A proline in a loop of the DUF6471 domain-containing protein from Paraburkholderia is the landmark of this site, with a leucine beside it and a stretch of helical surface nearby. The binder is a 65-residue miniprotein that lays two helices across the loop and that surface. Every structure and outcome here is a computed prediction, with no affinity measurement behind it.

Target sequence: MSDNDTPWTSLASRVVRVVLARQDTGYSQLLDSLTSLGVKETERSLASRVSRGRIKASVFLQIMAATNARIPERWHGAMILPGSWDDRVKGIVTAELARHPLVSMEDVAQRMIRIGAELSEKTLTVHLIEGTLSLPELLQFLVVMASTSLEYYVDYEVLVAAAQTYSTCLLK

Starting binder: NPEYDRIQRRIRFLEHAIAVVRNIIAKLKAIGSGAARADVRAFQRILRRFLRALRQQRRLAAQFQ

The two are predicted to dock like this:
Amino acid sequence: MSDNDTPWTSLASRVVRVVLARQDTGYSQLLDSLTSLGVKETERSLASRVSRGRIKASVFLQIMAATNARIPERWHGAMILPGSWDDRVKGIVTAELARHPLVSMEDVAQRMIRIGAELSEKTLTVHLIEGTLSLPELLQFLVVMASTSLEYYVDYEVLVAAAQTYSTCLLK
Amino acid sequence: NPEYDRIQRRIRFLEHAIAVVRNIIAKLKAIGSGAARADVRAFQRILRRFLRALRQQRRLAAQFQ
Repeated sequence: MSDNDTPWTSLASRVVRVVLARQDTGYSQLLDSLTSLGVKETERSLASRVSRGRIKASVFLQIMAATNARIPERWHGAMILPGSWDDRVKGIVTAELARHPLVSMEDVAQRMIRIGAELSEKTLTVHLIEGTLSLPELLQFLVVMASTSLEYYVDYEVLVAAAQTYSTCLLK
Repeated sequence: NPEYDRIQRRIRFLEHAIAVVRNIIAKLKAIGSGAARADVRAFQRILRRFLRALRQQRRLAAQFQ
């Protein structure tokens, strides 16, 4: 994995900070809630990963749940599932993919690479199938799917602008 | 044949997505709450979209005899 700052890690950091700000939640309070959900992490480590935008999509969902953040309508059924948070991410990915049922997982991964994903097509495909995406990868996925699901936290056009820094060959 | 290969990749994905959605529907039904019933209906609509796409892709694949 790359340690480089990118537009996607910056946007991921911003999305988390917007959620926390709207829920008036500090890192100490957040960590207390996350610990009750089974997350094992120090406050300093969590703050560092949020600052760098280097968190898993599953952790982002845990943050939304822990803070009672507004959940996109399309994600609601996945968010209430029992089981792992990776399973919830898998449900979200599947719900988003239903809008474009003819696009294969490999095609999605290829498009994510064209807009800055730094993983192989095979690794990204595994992340999509298993719900193990990072938050930056989730944002890339939403652009590839033309999804406005996170509009409450980041304007879709800002995500598109980040994608455009990598290629003029975005999905037309 | 690259076109046939693309169709087969879509079929593989659709079969996976259908399995995932059926499992989600089963879990939501097990919750049994009124709120979960709306989510069951939402995922049943998703399932129907994937099933329709799968039938379409299988029909296209059959044309490569």

At the start, the binder's first helix runs from target L102 and E106, past T94, to I80 and L81. Its second helix returns from target H76 and G77, over A95 and A98, to the proline, P101. Residues numbered 76 or higher belong to the target, and all others named here belong to the binder. Each variant is made from, and compared with, the best design so far, called the incumbent.

## Variant 1: A17L

A17, in the middle of the first helix, only grazes target T94. Predicted binding after A17L is greatly improved, and the variant becomes the incumbent. The leucine rests against both T94 and L97, although V20 loses its contact with K90. The larger side chain probably fills nonpolar space that the alanine methyl leaves empty.

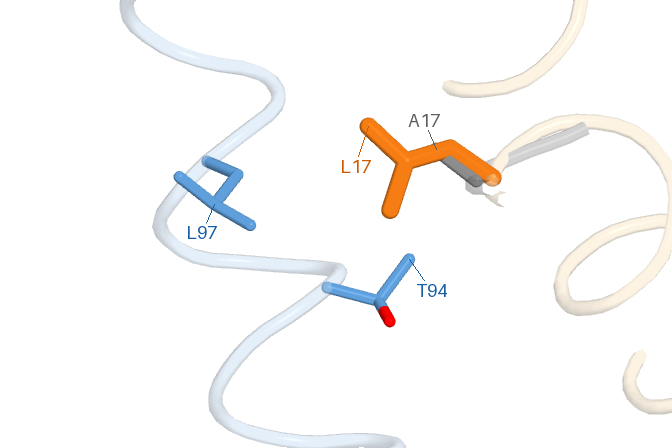
A17L near target T94 and L97, with the old side chain gray, the new one orange and target residues blue. Dashes in these pictures mark polar contacts in a single prediction; only those that persist from model to model count as bonds in the text.

## Variant 2: D39Y and R49I

On the second helix, D39 hydrogen-bonds to target H76 and the G77 backbone, while R49 brushes A98, R99 and P101. Benchmarked against the incumbent, the variant with D39Y and R49I ranks lower for predicted binding and is set aside. Y39 keeps the H76 bond and reaches I80 but loses the backbone bond, and I49 meets P101. A new salt bridge from K27 to target D87 evidently does not compensate. Either replacement could be responsible.

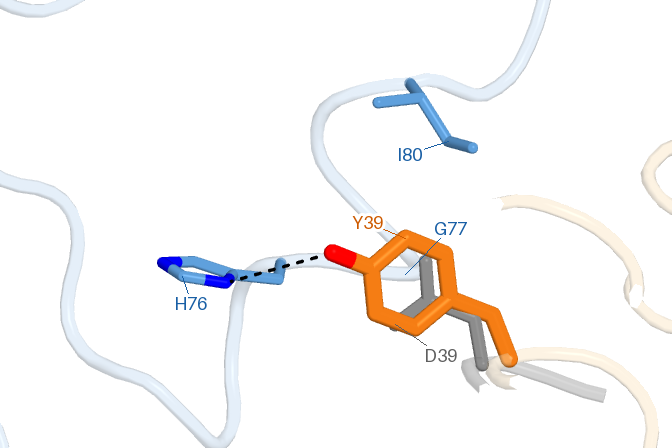
D39Y beside target H76, G77 and I80.

## Variant 3: F13Q

F13, on the first helix, lies against target L97 and M105. With F13Q set against the incumbent, the predicted advantage goes to the variant, which takes over. Glutamine still touches M105 and adds hydrogen bonds to its backbone and to E106. Elsewhere, L17 reaches M105 and V20 regains K90. This edge of the site seems to reward a side chain that can engage polar groups, as a phenyl ring cannot.

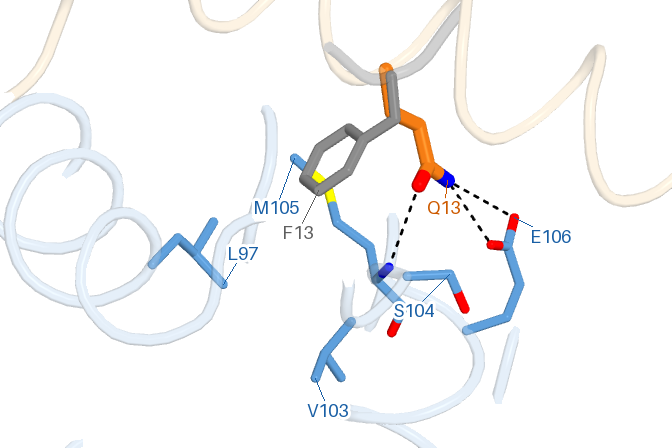
F13Q among target L97, V103, S104, M105 and E106.

## Variant 4: R10S

R10, early in the first helix, donates a hydrogen bond to the backbone of target L102. As I read the prediction, R10S is a large loss for binding, so arginine stays. Serine makes no lasting contact, and both the Q13 bond to E106 and the L17 contact with T94 disappear. It is probably too short to reach the loop backbone.

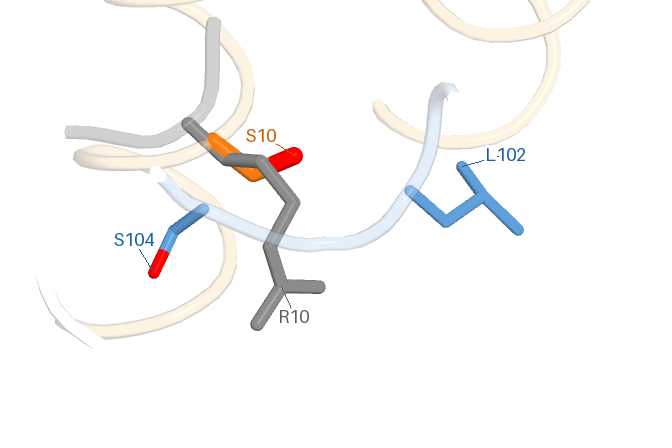
R10S with target L102 and S104.

## Variant 5: Q13T and R49I

Q13 hydrogen-bonds to target E106 and the M105 backbone, while R49 lightly touches A98 and P101. The variant carrying Q13T and R49I is predicted to be a far weaker binder than the incumbent and is dropped. It cannot be placed reliably on the target, so contacts offer no explanation. Both new residues are beta-branched, which can strain a helix, but this pairing cannot separate their effects.

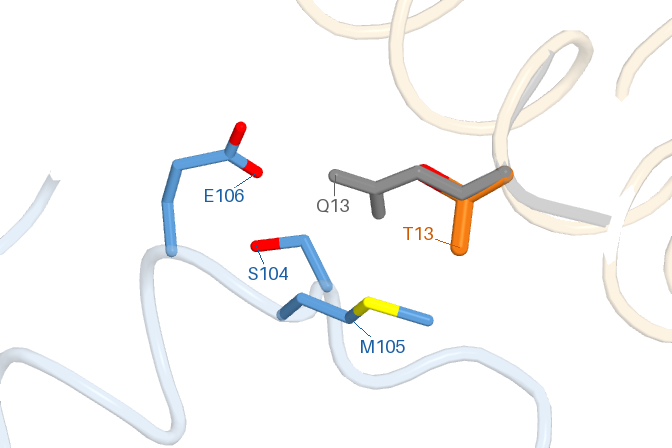
Q13T near target S104, M105 and E106, with the variant laid onto the earlier design's pose.

## Variant 6: D39N and R49Q

Two charged residues become neutral amides: D39, bonded to target H76 and G77, and R49, at the fringe of A98 and P101. Together, D39N and R49Q are expected to weaken binding greatly, and neither is kept. N39 holds the G77 backbone and touches I80 but lets go of H76, while Q49 only skims A98. L17 also loses T94 and M105, and Q13 trades its E106 bond for one to the V103 backbone. Either missing charge may matter.

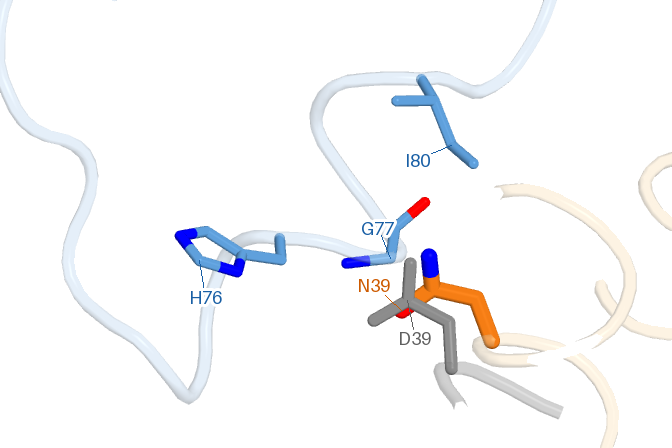
D39N alongside target H76, G77 and I80.

## Variant 7: L17S

L17 nestles against target T94, L97 and M105. After L17S, modelled binding is sharply reduced, and leucine is retained. Serine scarcely reaches T94 and L97, and Q13 loses its hydrogen bonds to M105 and E106. Taken with the earlier alanine, this suggests that position 17 needs nonpolar bulk, which may also steady the polar contacts one turn away.

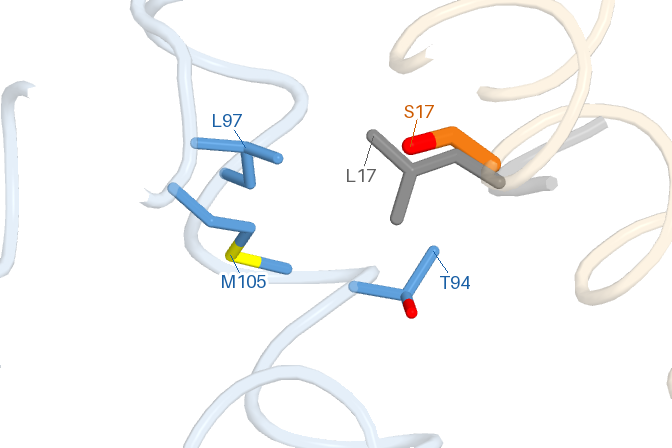
L17S facing target T94, L97 and M105.

## Variant 8: V21G

V21, one turn beyond L17, has only a glancing contact with target T94. Compared with the incumbent, V21G ranks about equally for predicted binding and is not adopted. Glycine has no steady contact, while R10 picks up S104 and Q57 slips off L102. The valine apparently contributes little to the interface.

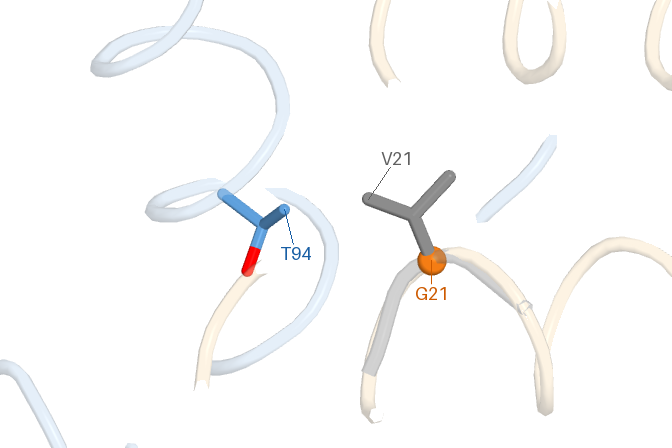
V21G near target T94.

## Variant 9: L28F

L28, toward the end of the first helix, fits against target G77, I80 and L81. Between L28F and the incumbent, the computed advantage lies heavily with the incumbent, which stays. No dependable bound arrangement emerges, so the new contacts are unknown. One possibility is that a rigid aromatic ring is the wrong shape for a patch that accommodates leucine.

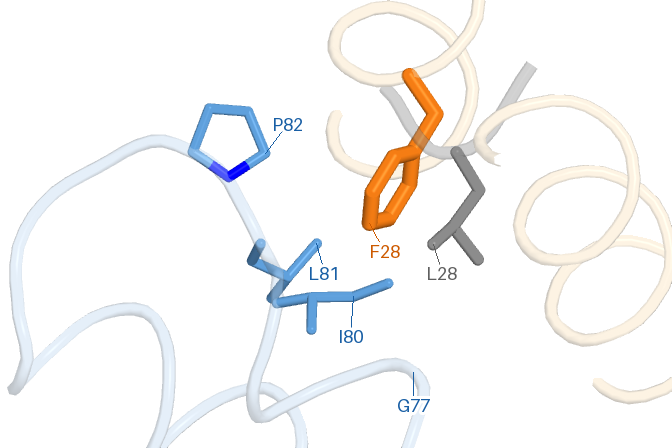
L28F with target G77, I80, L81 and P82.

## Variant 10: A36E and Q57Y

At opposite ends of the second helix, A36 grazes target I80 and Q57 leans on L102. To my eye, the predictions make A36E with Q57Y a non-event for binding, and the incumbent stands. E36 finds no stable partner. Y57 keeps the L102 contact and adds a hydrogen bond to its backbone, while R10 gains S104. The contacts do not explain why these additions bring no net benefit.

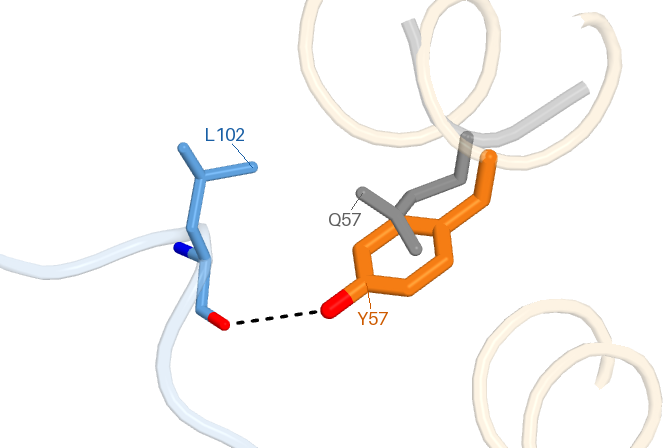
Q57Y beside target L102.

## Variant 11: A53F

A53, on the second helix, sits against target P101 and L102. The A53F variant is modelled as a much weaker binder than the incumbent and is discarded. Phenylalanine touches the same loop residues, but Q13 loses its bond to E106, L17 loses M105 and I46 loses A95. Such scattered losses suggest that the ring props the binder away from its close fit.

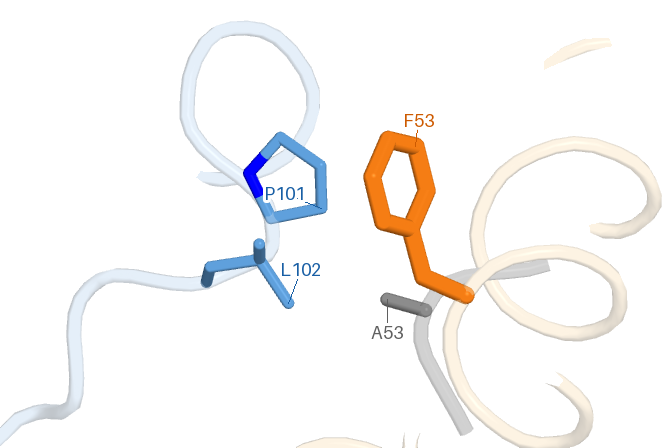
A53F against target P101 and L102.

## Variant 12: L28V

This replacement shortens L28, which covers target G77, I80 and L81. L28V is expected to weaken binding, so leucine remains. Valine faces the same residues but makes only faint contact with them. Since both side chains are nonpolar, the likely cost is lost reach.

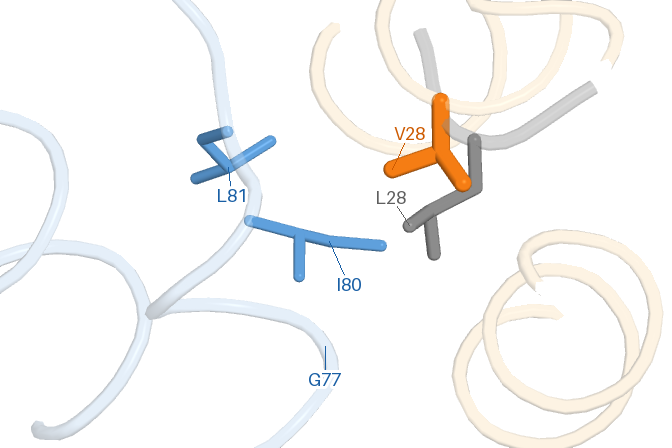
L28V opposite target G77, I80 and L81.

## Variant 13: A53K

Lysine replaces A53, whose methyl group meets target P101 and L102. Computed binding after A53K is greatly reduced, and alanine stays. The model settles on no trustworthy pose from which to read contacts. Because lysine and phenylalanine differ so much chemically yet both fare badly, limited room beside the loop is the simplest inference.

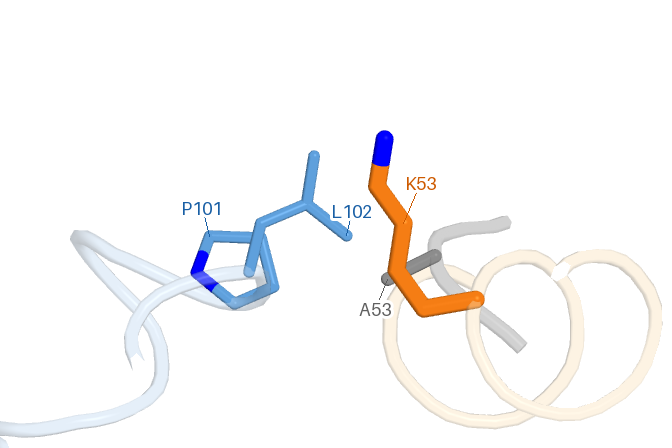
A53K with target P101 and L102.

## Variant 14: V20M

V20, on the first helix, contacts target K90 and T94. Set beside the incumbent, V20M ranks about level for predicted binding, and valine is kept. Methionine retains K90 but gives up T94. The position seems to tolerate a longer nonpolar side chain without profiting from it.

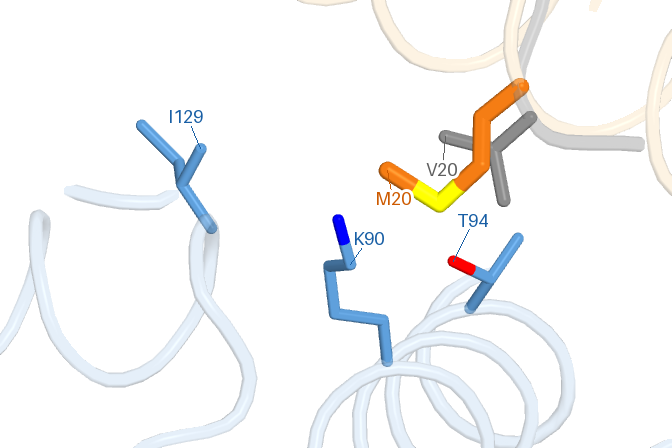
V20M among target K90, T94 and I129.

## Variant 15: Q13T and A42Q

Q13 bonds to target E106 and the M105 backbone, whereas A42, on the second helix, has no persistent contact. For Q13T with A42Q versus the incumbent, the predicted advantage is the variant's, and both replacements carry forward. T13 keeps the backbone bond and lies against S104 and M105, while Q42 has no steady target partner. R9 now meets E106 and R49 settles onto P101, although L17 loses M105, I46 loses A95 and A53 loses P101.

Threonine may fit the loop more compactly, but neither replacement can be credited alone. Its presence here does cast suspicion on R49I in variant 5.

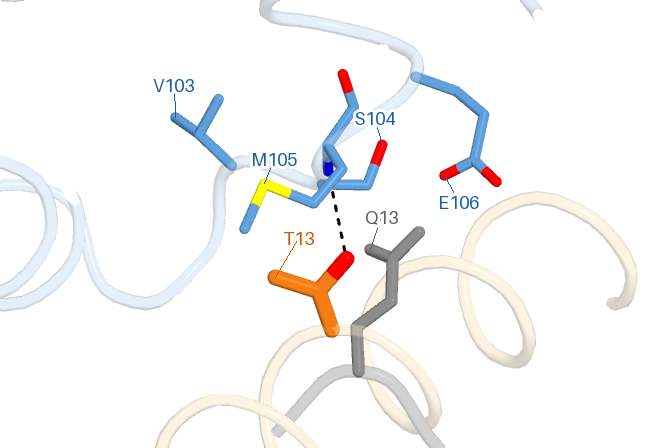
Q13T beside target V103, S104, M105 and E106.

## Variant 16: L14F

L14, on the first helix, just brushes target P101. My reading of the model is that L14F is a loss for binding, so it is left behind. The ring makes firmer contact with P101, but R49 and F50 both lose theirs, and R10 no longer packs against L102. Phenylalanine appears to gain its place on the proline by displacing more useful neighbours.

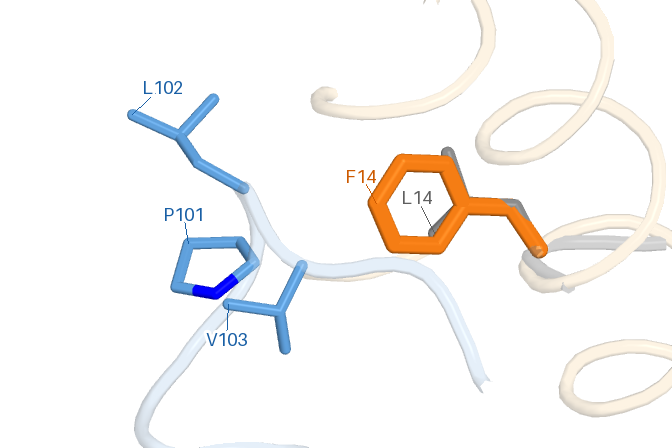
L14F near target P101, L102 and V103.

## Variant 17: L28K and I46V

L28 occupies the target patch of G77, I80 and L81, and I46, on the second helix, rests on A98. The variant with L28K and I46V is a weaker predicted binder than the incumbent and is not kept. It adopts a different pose, with K28 hydrogen-bonded to the V103 backbone and V46 against K90 and I129. A charge on the nonpolar patch could drive that move, though a part for I46V cannot be excluded.

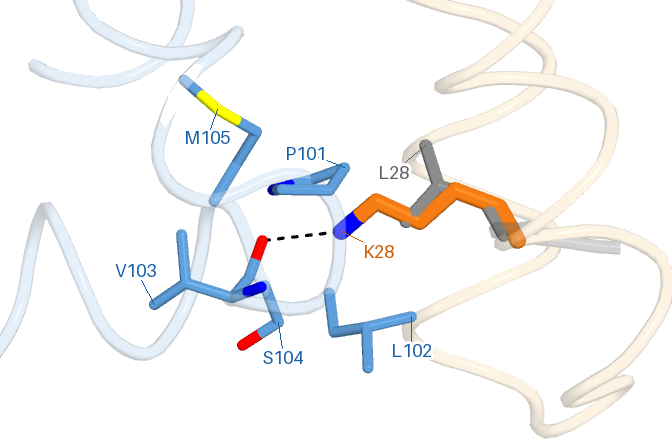
L28K near target P101, L102, V103, S104 and M105, with the old binder laid onto the new pose.

## Variant 18: R49M

In the incumbent, R49 hydrogen-bonds to the backbone of target A98 and lies along P101. R49M is expected to weaken binding severely, and arginine is retained. The variant's placement is too uncertain to interpret. Methionine offers a long chain but no charge or side-chain hydrogen-bond donor, so the guanidinium group probably matters. That would also fit the poorer predictions for the variants containing R49I or R49Q.

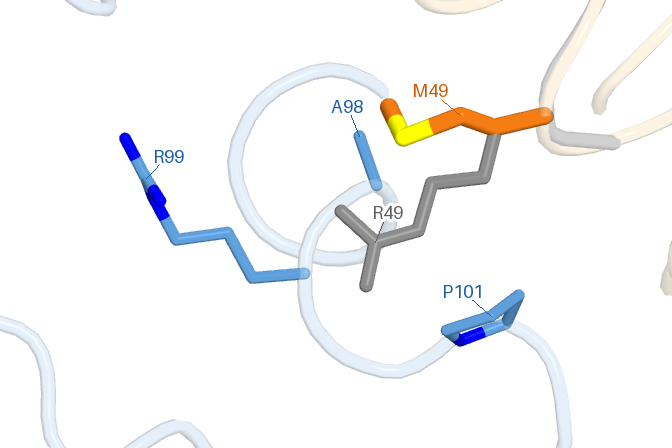
R49M near target A98, R99 and P101, with the variant laid onto the earlier design's pose.

## The resulting design

The best design overall is variant 15, which differs from the start by F13T, A17L and A42Q. It ranks far above the start for predicted binding, and its interface is modelled with confidence.

Final binder: NPEYDRIQRRIRTLEHLIAVVRNIIAKLKAIGSGAARADVRQFQRILRRFLRALRQQRRLAAQFQ

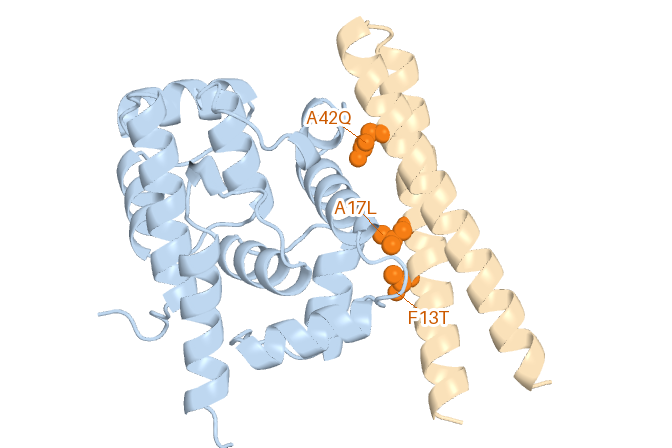
The whole final complex, with the target pale blue, the binder pale orange and side chains that differ from the start as orange spheres.

## What the target wants

Over the target's helical surface, the predictions favor well-fitted nonpolar side chains. Leucine at binder position 17 covers T94 and L97 far better than alanine or serine. Leucine also suits position 28, against G77, I80 and L81, where valine seems too short and phenylalanine too bulky. F50 spans T94, L97, A98 and P101, although no variant tests it.

Around the P101 loop, the predictions favor side chains that hydrogen-bond to the target backbone: arginine at 10 for L102, arginine at 49 for A98, and a polar residue at 13 for M105. Glutamine at 13 is supported on its own, threonine only together with A42Q. Aspartate at 39, bonded to H76 and G77, is worth preserving, though both of its replacements come paired with changes at 49.

The replacements tried at 20 and 21, and the pair at 36 and 57, make little predicted difference. The changes to avoid are shrinking either key leucine, removing either backbone-binding arginine, and adding bulk next to P101, where the predictions prefer leucine to phenylalanine at 14 and a small alanine at 53.